A tyrosine stands out at this site on the phospholipid transport system transporter-binding protein of Undibacterium, offering an aromatic ring and a hydroxyl group beside a largely nonpolar helical surface.

Target sequence: MYTVTGELSHDNANAVVAAGLSAIAAGQSAFDLSALTKIDSSAVAVMIAWQRQAIQKGVQLQFSGYSASLLSLLALYGLNEQFQLHTPERH

Starting minibinder, 94 residues: SKLSSEELKELLKKLIKKVKKKVKKKMKGEEAKGLLIELDLMLLIAEYIPNRKEEGLFAFVKEVEDFVGKVTEEIDIEDEEIEEKLEKLKKSRN

Backbone model:
């Protein structure tokens, strides 16, 4: 499982994208988003960038630990169905 | 009159691309890098929002308008085409 690190801002988004791309290249496909505390469209764009690369490599990404705010923004943009969003079972 | 979702996305993408070009000409080095990355990320979102999600598209257009307004003001970009596109986007949302 790859835990996403770094604080998203328009200055740092490239580093966050690049770190996730490196994890995909290393064969990781489960992404934990629980460390992302600020949610805006840059988080959505970063997820799209990762998903594009994974598709090119034939890898299916699974995302977990996302906030309700991120889920709401994905749903607003109509993008929630493009990602495998893992919701833990209640127990 | 009103733009379709497809026309709105094309106008938005054209605006983003034009702003990117001006940023590249006006700024150099690491200072420009963050802005260009953000504009590329916005272009990516614009490509992926489905046409049927009008409310989401309008919300995203507003976000891009605000960002472009800040960028053009901060780096003193004066471009008639950018201003025309921004005005057209604002009218299409209301």
């Amino acid at each position: 499982m790859y835990t996403v690190t770094g604080e998203l801002s328009h200055d740092n988004a490239n580093a966050v994208v690049a770190a996730g791309l490196s994890a995909i290249a290393a064969g990781q496909s489960a992404f934990d988003l629980s460390a992302l505390t600020k949610i805006d469209s840059s988080a959505v764009a970063v997820m799209i960038a990762w998903q594009r690369q994974a598709i090119q490599k034939g890898v299916q990404l699974q995302f977990s630990g996302y906030s309700a705010s991120l889920l709401s923004l994905l749903a607003l943009y109509g993008l929630n169905e493009q990602f495998q969003l893992h919701t833990p079972e209640r127990h | 009159s009103k733009l379709s979702s497809e026309e709105l996305k094309e106008l938005l993408k054209k605006l983003i691309k034009k702003v990117k070009k001006k940023v590249k000409k006006k700024m150099k080095g690491e200072e420009a890098k963050g802005l260009l990355i953000e504009l590329d990320l916005m272009l990516l979102i614009a490509e992926y929002i489905p046409n049927r999600k009008e409310e989401g598209l309008f919300a995203f257009v507003k976000e891009v308008e605000d960002f472009v307004g800040k960028v053009t003001e901060e780096i003193d970009i004066e471009d008639e085409e950018i201003e025309e596109k921004l005005e057209k986007l604002k009218k299409s949302r209301n």

All structures and outcomes here come from computational prediction, and no binding has been measured.

The tyrosine, target Y77, initially meets binder I45, I49, K53, F60 and E63. The binder's second helix also lies against target H10, N14, A45, I48, A49 and R52. Each variant is made from the running best, at first the starting design, and its mutations are carried forward only if it improves on that design.

## Variant 1: I37N

I37N leaves the binder's predicted hold on the target as it was. Isoleucine and asparagine both rest against target N14 from the second helix, which suggests that this contact does not require a hydrophobic side chain.

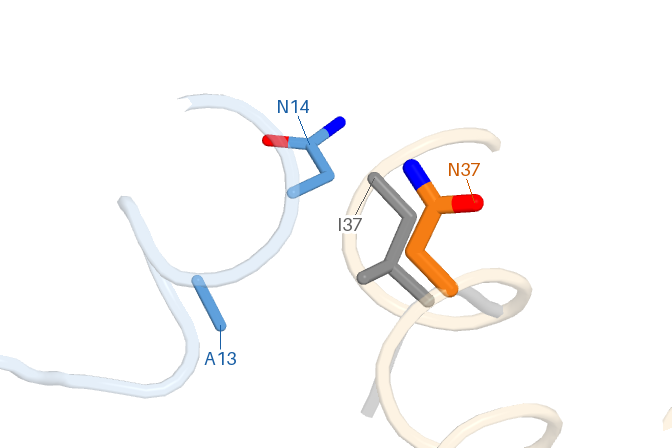
I37N near target A13 and N14, with the old side chain gray, the new one orange and target residues blue. The close-ups each come from a single predicted structure, whose polar contacts are dashed; a bond that most other predictions lack is treated as absent in the text.

## Variant 2: G56K

With G56K, predicted association is strongly disfavored relative to the running best. The glycine, in the third helix, only grazes target L76 and Y77, and the lysine variant cannot be placed reliably on the target. There may be no room here for a long, charged side chain.

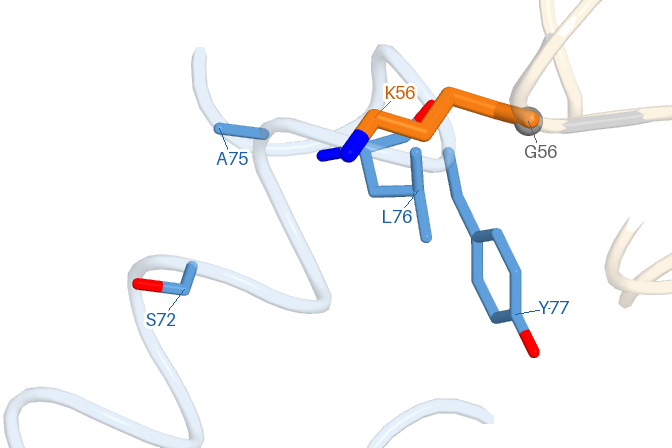
G56K laid onto the earlier design's pose, with target S72, A75, L76 and Y77.

## Variant 3: L44Y and I49R

Of the running best and the L44Y/I49R variant, the better predicted binder is the running best, by far. Binder L44 lies against target I48, A49 and R52, and loop residue I49 against target Y77. With both replaced, no dependable binding arrangement emerges. Added bulk or charge could be responsible, but the two mutations are not separated here.

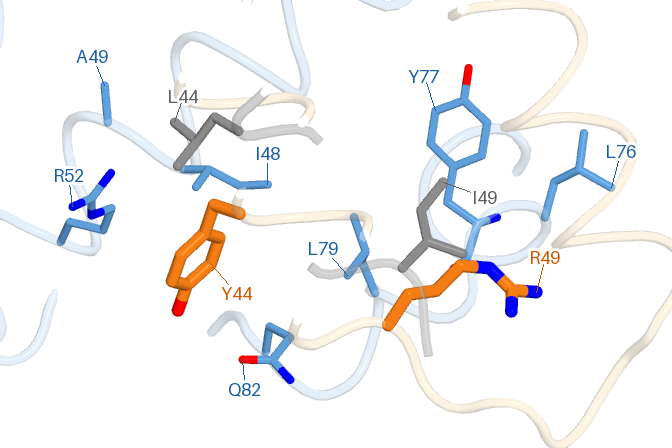
L44Y and I49R with target I48, A49, R52 and Y77.

## Variant 4: L44Y and E55D

Together, L44Y and E55D loosen the modelled hold. The tyrosine keeps target I48 and R52 but loses A49, while binder position 55 skims target L76 as either acid. Binder Y48 gains a hydrogen bond to target R52. A poorer fit of the ring is plausible, although E55D may contribute.

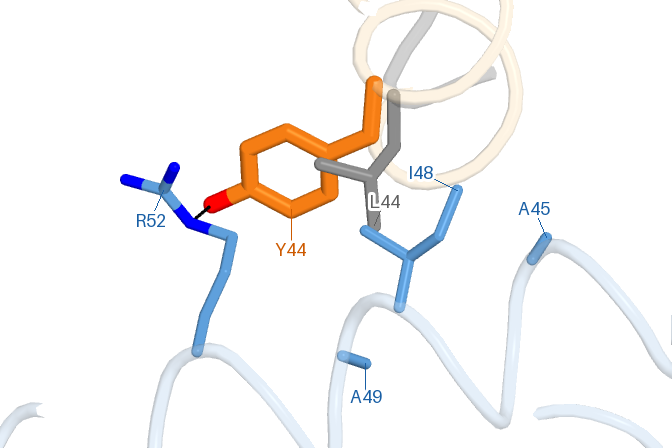
L44Y with target A45, I48, A49 and R52.

## Variant 5: G34N

For the binder carrying G34N, computed association is on par with the running best. The glycine, in the second helix, has no persistent target contact, and asparagine only brushes target D11, apparently too lightly to matter.

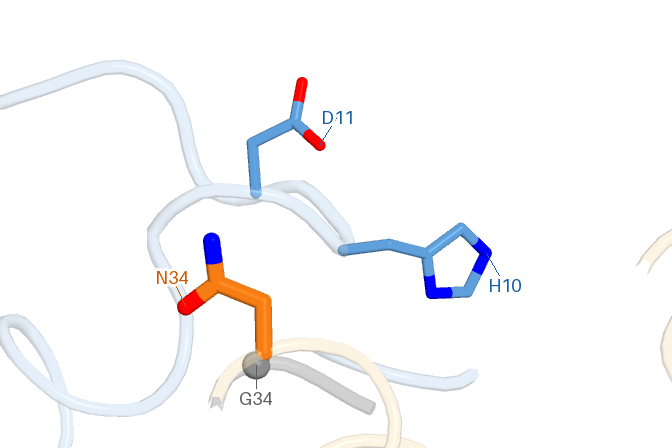
G34N with target H10 and D11.

## Variant 6: E38D and E63A

Between the E38D/E63A variant and the running best, the prediction favors the running best. Aspartate preserves the second helix's contact with target H10. Alanine removes the hydrogen bonds that E63 makes from the third helix to target S41 and Y77, and binder K53 also leaves that tyrosine. The lost bonds are the likelier cause, though neither mutation is tested alone.

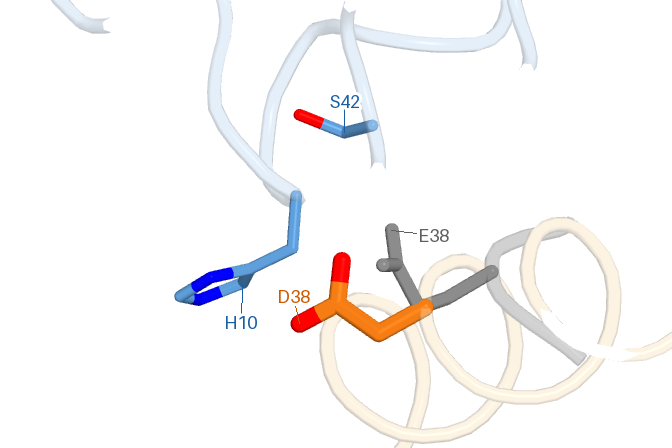
E38D with target H10 and S42.

## Variant 7: K53D

K53D leaves the predicted hold looser than in the running best. The loop lysine lies along target Y77 and G78, whereas aspartate instead hydrogen bonds to the G78 backbone. The packing supplied by lysine's long aliphatic stem seems worth more than the new bond.

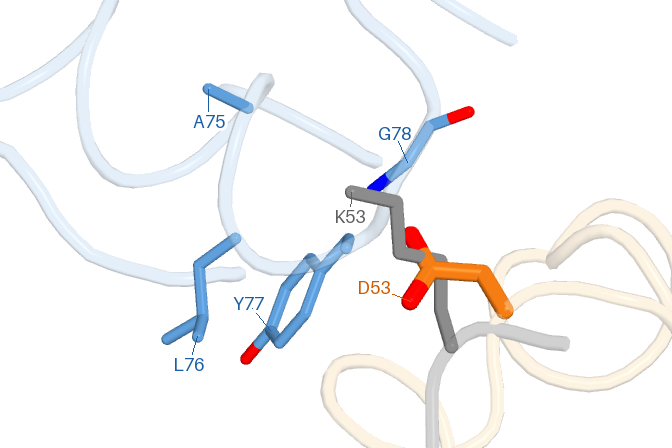
K53D with target A75, L76, Y77 and G78.

## Variant 8: Y48H

With Y48H, the expected association matches that of the running best. At the end of the second helix, tyrosine touches target I48 and R52, and histidine retains only I48. Binder L44 and I45 pick up target A45 and V44, respectively, perhaps offsetting the loss.

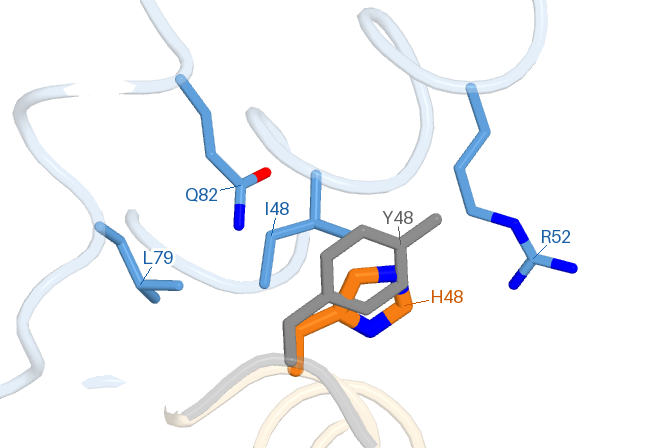
Y48H with target I48, R52, L79 and Q82.

## Variant 9: Y48L and R52Q

Of the Y48L/R52Q variant and the running best, neither is predicted to bind better. Leucine, like histidine, keeps target I48 and gives up target R52, so an aromatic ring appears dispensable. In the binder's loop, R52Q removes only a glancing contact with target E81.

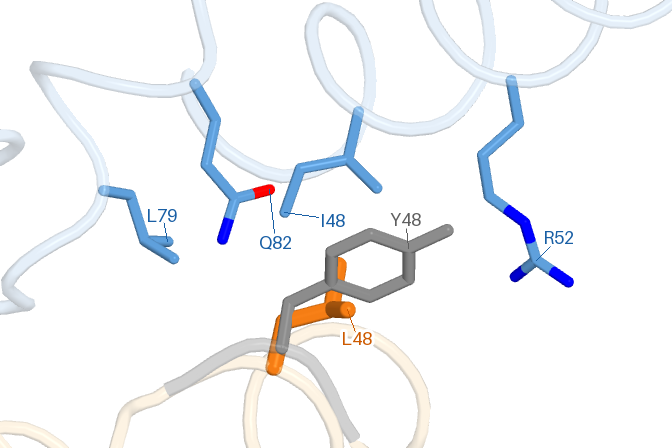
Y48L with target I48, R52, L79 and Q82.

## Variant 10: I49Y

I49Y greatly loosens the predicted hold. The loop isoleucine sits against target Y77, and the tyrosine variant has no well-defined placement on the target. Taken with the earlier variant containing I49R, this suggests a space suited to a compact, nonpolar side chain.

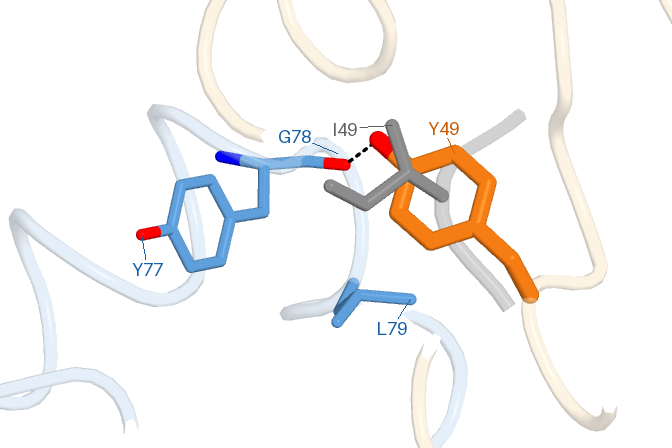
I49Y with target Y77, G78 and L79.

## Variant 11: I45L

For the binder carrying I45L, predicted association is favored, and this variant becomes the running best. In the second helix, isoleucine contacts target S41, A45 and Y77; leucine keeps the first two and exchanges Y77 for V44. Binder R52 settles against target G78 and L79, and binder L41 reaches target S42, while binder P50, K53 and F60 lose contacts around target Y77 and G78. Leucine has the same volume but branches farther from the backbone, which may seat the helix more comfortably.

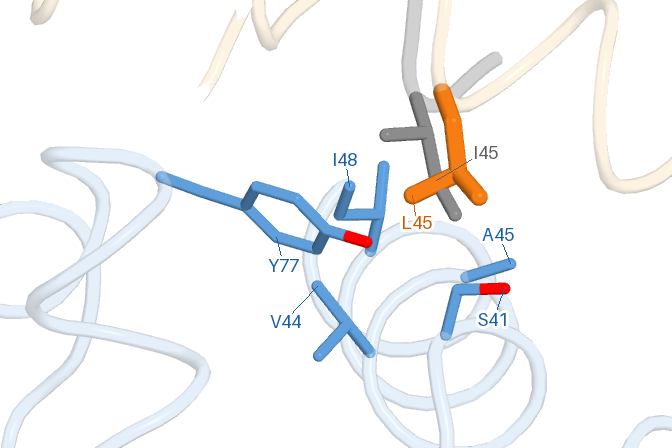
I45L with target S41, V44, A45 and Y77.

## Variant 12: K28S and A46V

Between the K28S/A46V variant and the running best, neither is the stronger modelled binder. Loop position 28 and helical position 46 lack stable target contacts before and after mutation. Packing shifts around binder L41 and L45, with no evident net effect.

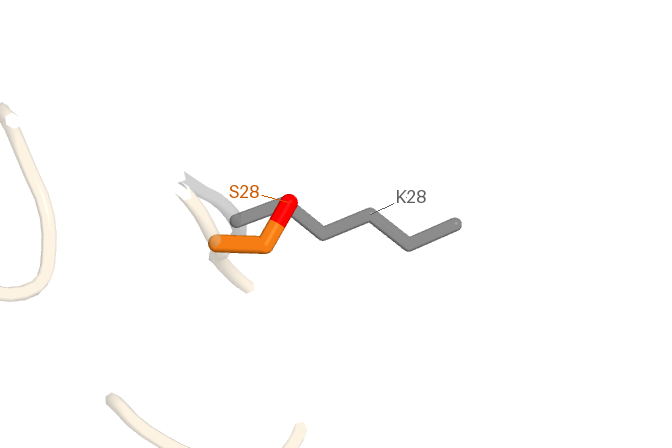
K28S, with the old binder laid onto the new pose and no target residue close enough to draw.

## Variant 13: G34K

G34K weakens the computed hold relative to the running best. Both residues only skim target H10 and D11. Elsewhere, binder L41 loses target S42 and binder Y48 gains a hydrogen bond to target R52. These contacts do not clearly explain why lysine fares worse where asparagine is tolerated.

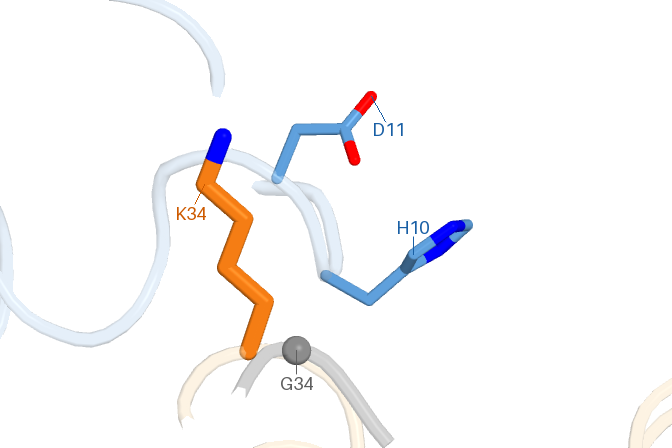
G34K with target H10 and D11.

## Variant 14: L41R

With L41R, modelled association is disfavored relative to the running best. From the second helix, arginine keeps target A45 and hydrogen bonds to target N14, but loses S42. Binder R52 leaves target G78 and L79, and binder K53 loses a hydrogen bond to the target A75 backbone. The new bonding probably fails to repay the disturbed packing and the cost of a charge on a largely nonpolar surface.

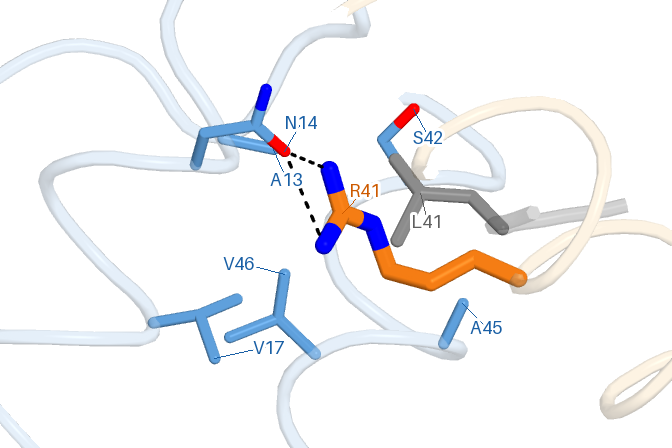
L41R with target N14, V17, S42, A45 and V46.

## Variant 15: E38A and L44I

Of the E38A/L44I variant and the running best, the latter is expected to bind better. Alanine still touches target H10, while isoleucine keeps target I48 but trades A49 and R52 for A45. Both replacements of L44 thus lose target A49 where contacts can be read, a suggestive pattern, although neither is tested alone.

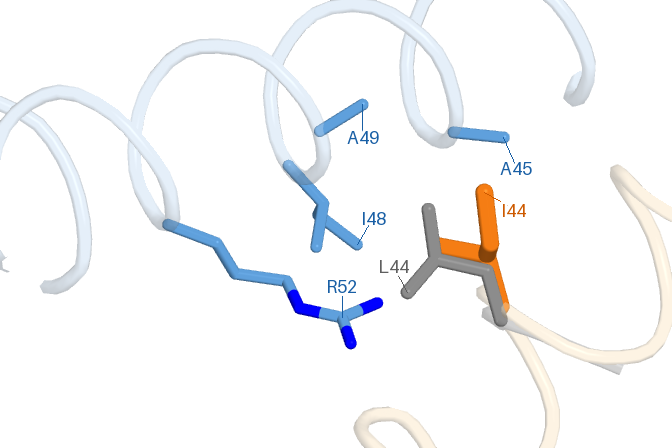
L44I with target A45, I48, A49 and R52.

## Variant 16: L45F

L45F leaves the predicted hold far looser. Phenylalanine retains target V44 but abandons S41 and A45 for I48, Y77 and L79, and binder R52 loses target G78 and L79. The ring is probably too large to sit where leucine and isoleucine do, despite the new neighbors it reaches.

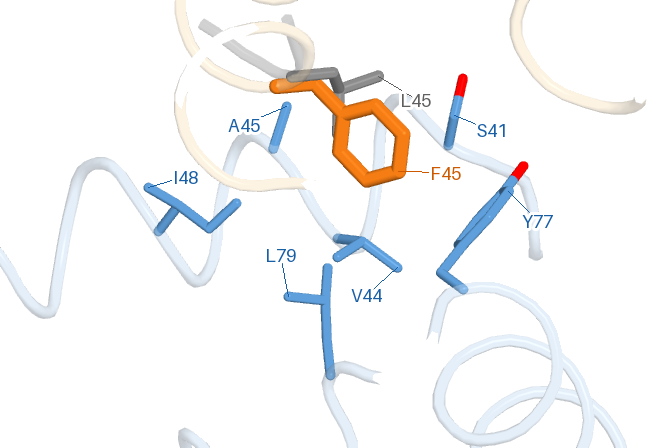
L45F with target S41, V44, A45, I48, Y77 and L79.

## Variant 17: R52L

For the binder carrying R52L, computed association is heavily disfavored. In the running best this loop arginine lies against target G78, L79 and Q82, and with leucine no reliable complex is obtained. The tolerated R52Q belongs to a design in which the arginine hardly meets the target, so its reach or polarity may matter more once I45L is present.

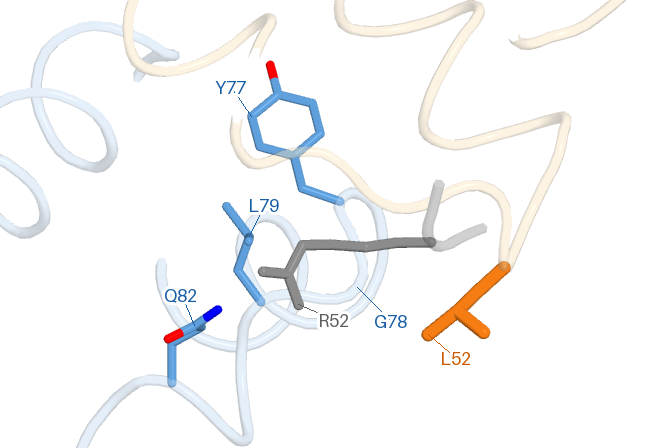
Binder R52L with target Y77, G78, L79 and Q82.

## Variant 18: I37V and E38N

Of the running best and the I37V/E38N variant, the better predicted binder is the variant, and both mutations are kept. Valine maintains contact with target N14, while asparagine stays against target H10 and adds a hydrogen bond to its backbone. Binder L41 moves from target S42 to V17 and V46, binder L45 exchanges target V44 for Y77, and binder R52 loses target G78. The new bond and the more hydrophobic surroundings of L41 may both help, but neither mutation can be credited alone.

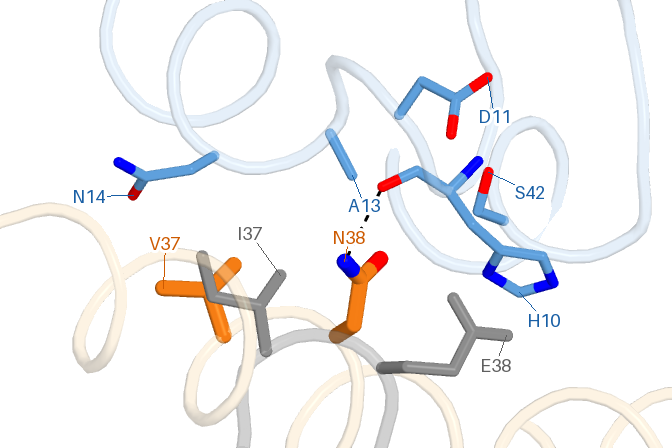
I37V and E38N with target H10, D11, A13, N14 and S42.

## What the target favors

The best design overall carries I37V, E38N and I45L, and is predicted to bind far better than the starting design.

Final sequence: SKLSSEELKELLKKLIKKVKKKVKKKMKGEEAKGLLVNLDLMLLLAEYIPNRKEEGLFAFVKEVEDFVGKVTEEIDIEDEEIEEKLEKLKKSRN

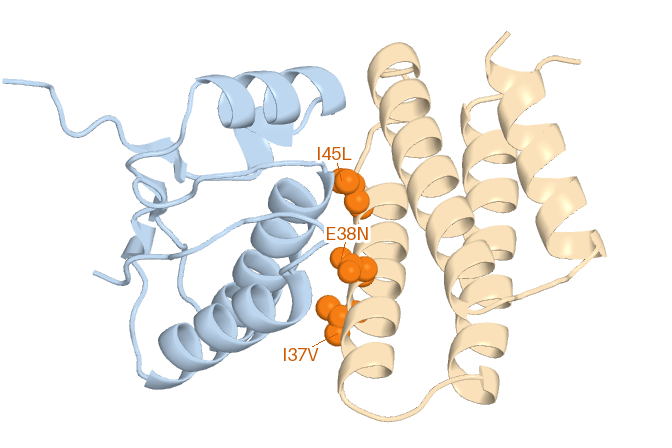
The final complex, with the target pale blue, the binder pale orange and side chains that differ from the start as orange spheres.

The predictions favor a binder helix with leucines at 41, 44 and 45, covering target V17, A45, V46, I48, A49 and Y77. Toward target H10 and N14, they favor valine at binder position 37 paired with an asparagine at 38 that bonds to the backbone. Around target Y77 and G78, the preferred binder residues are a compact nonpolar I49, a long K53, glycine at 56 and, once L45 is present, arginine at 52. Binder E63 probably contributes through hydrogen bonds to target S41, despite lying near the like charge of target D40.

Binder position 48 is more permissive, with each side chain tried retaining target I48. The predictions disfavor aromatic bulk at binder positions 45 and 49, and possibly 44, as well as arginine at 41 and lysine at 34 or 56. They also disfavor gaining a hydrogen bond at the expense of existing packing, as in K53D and L41R.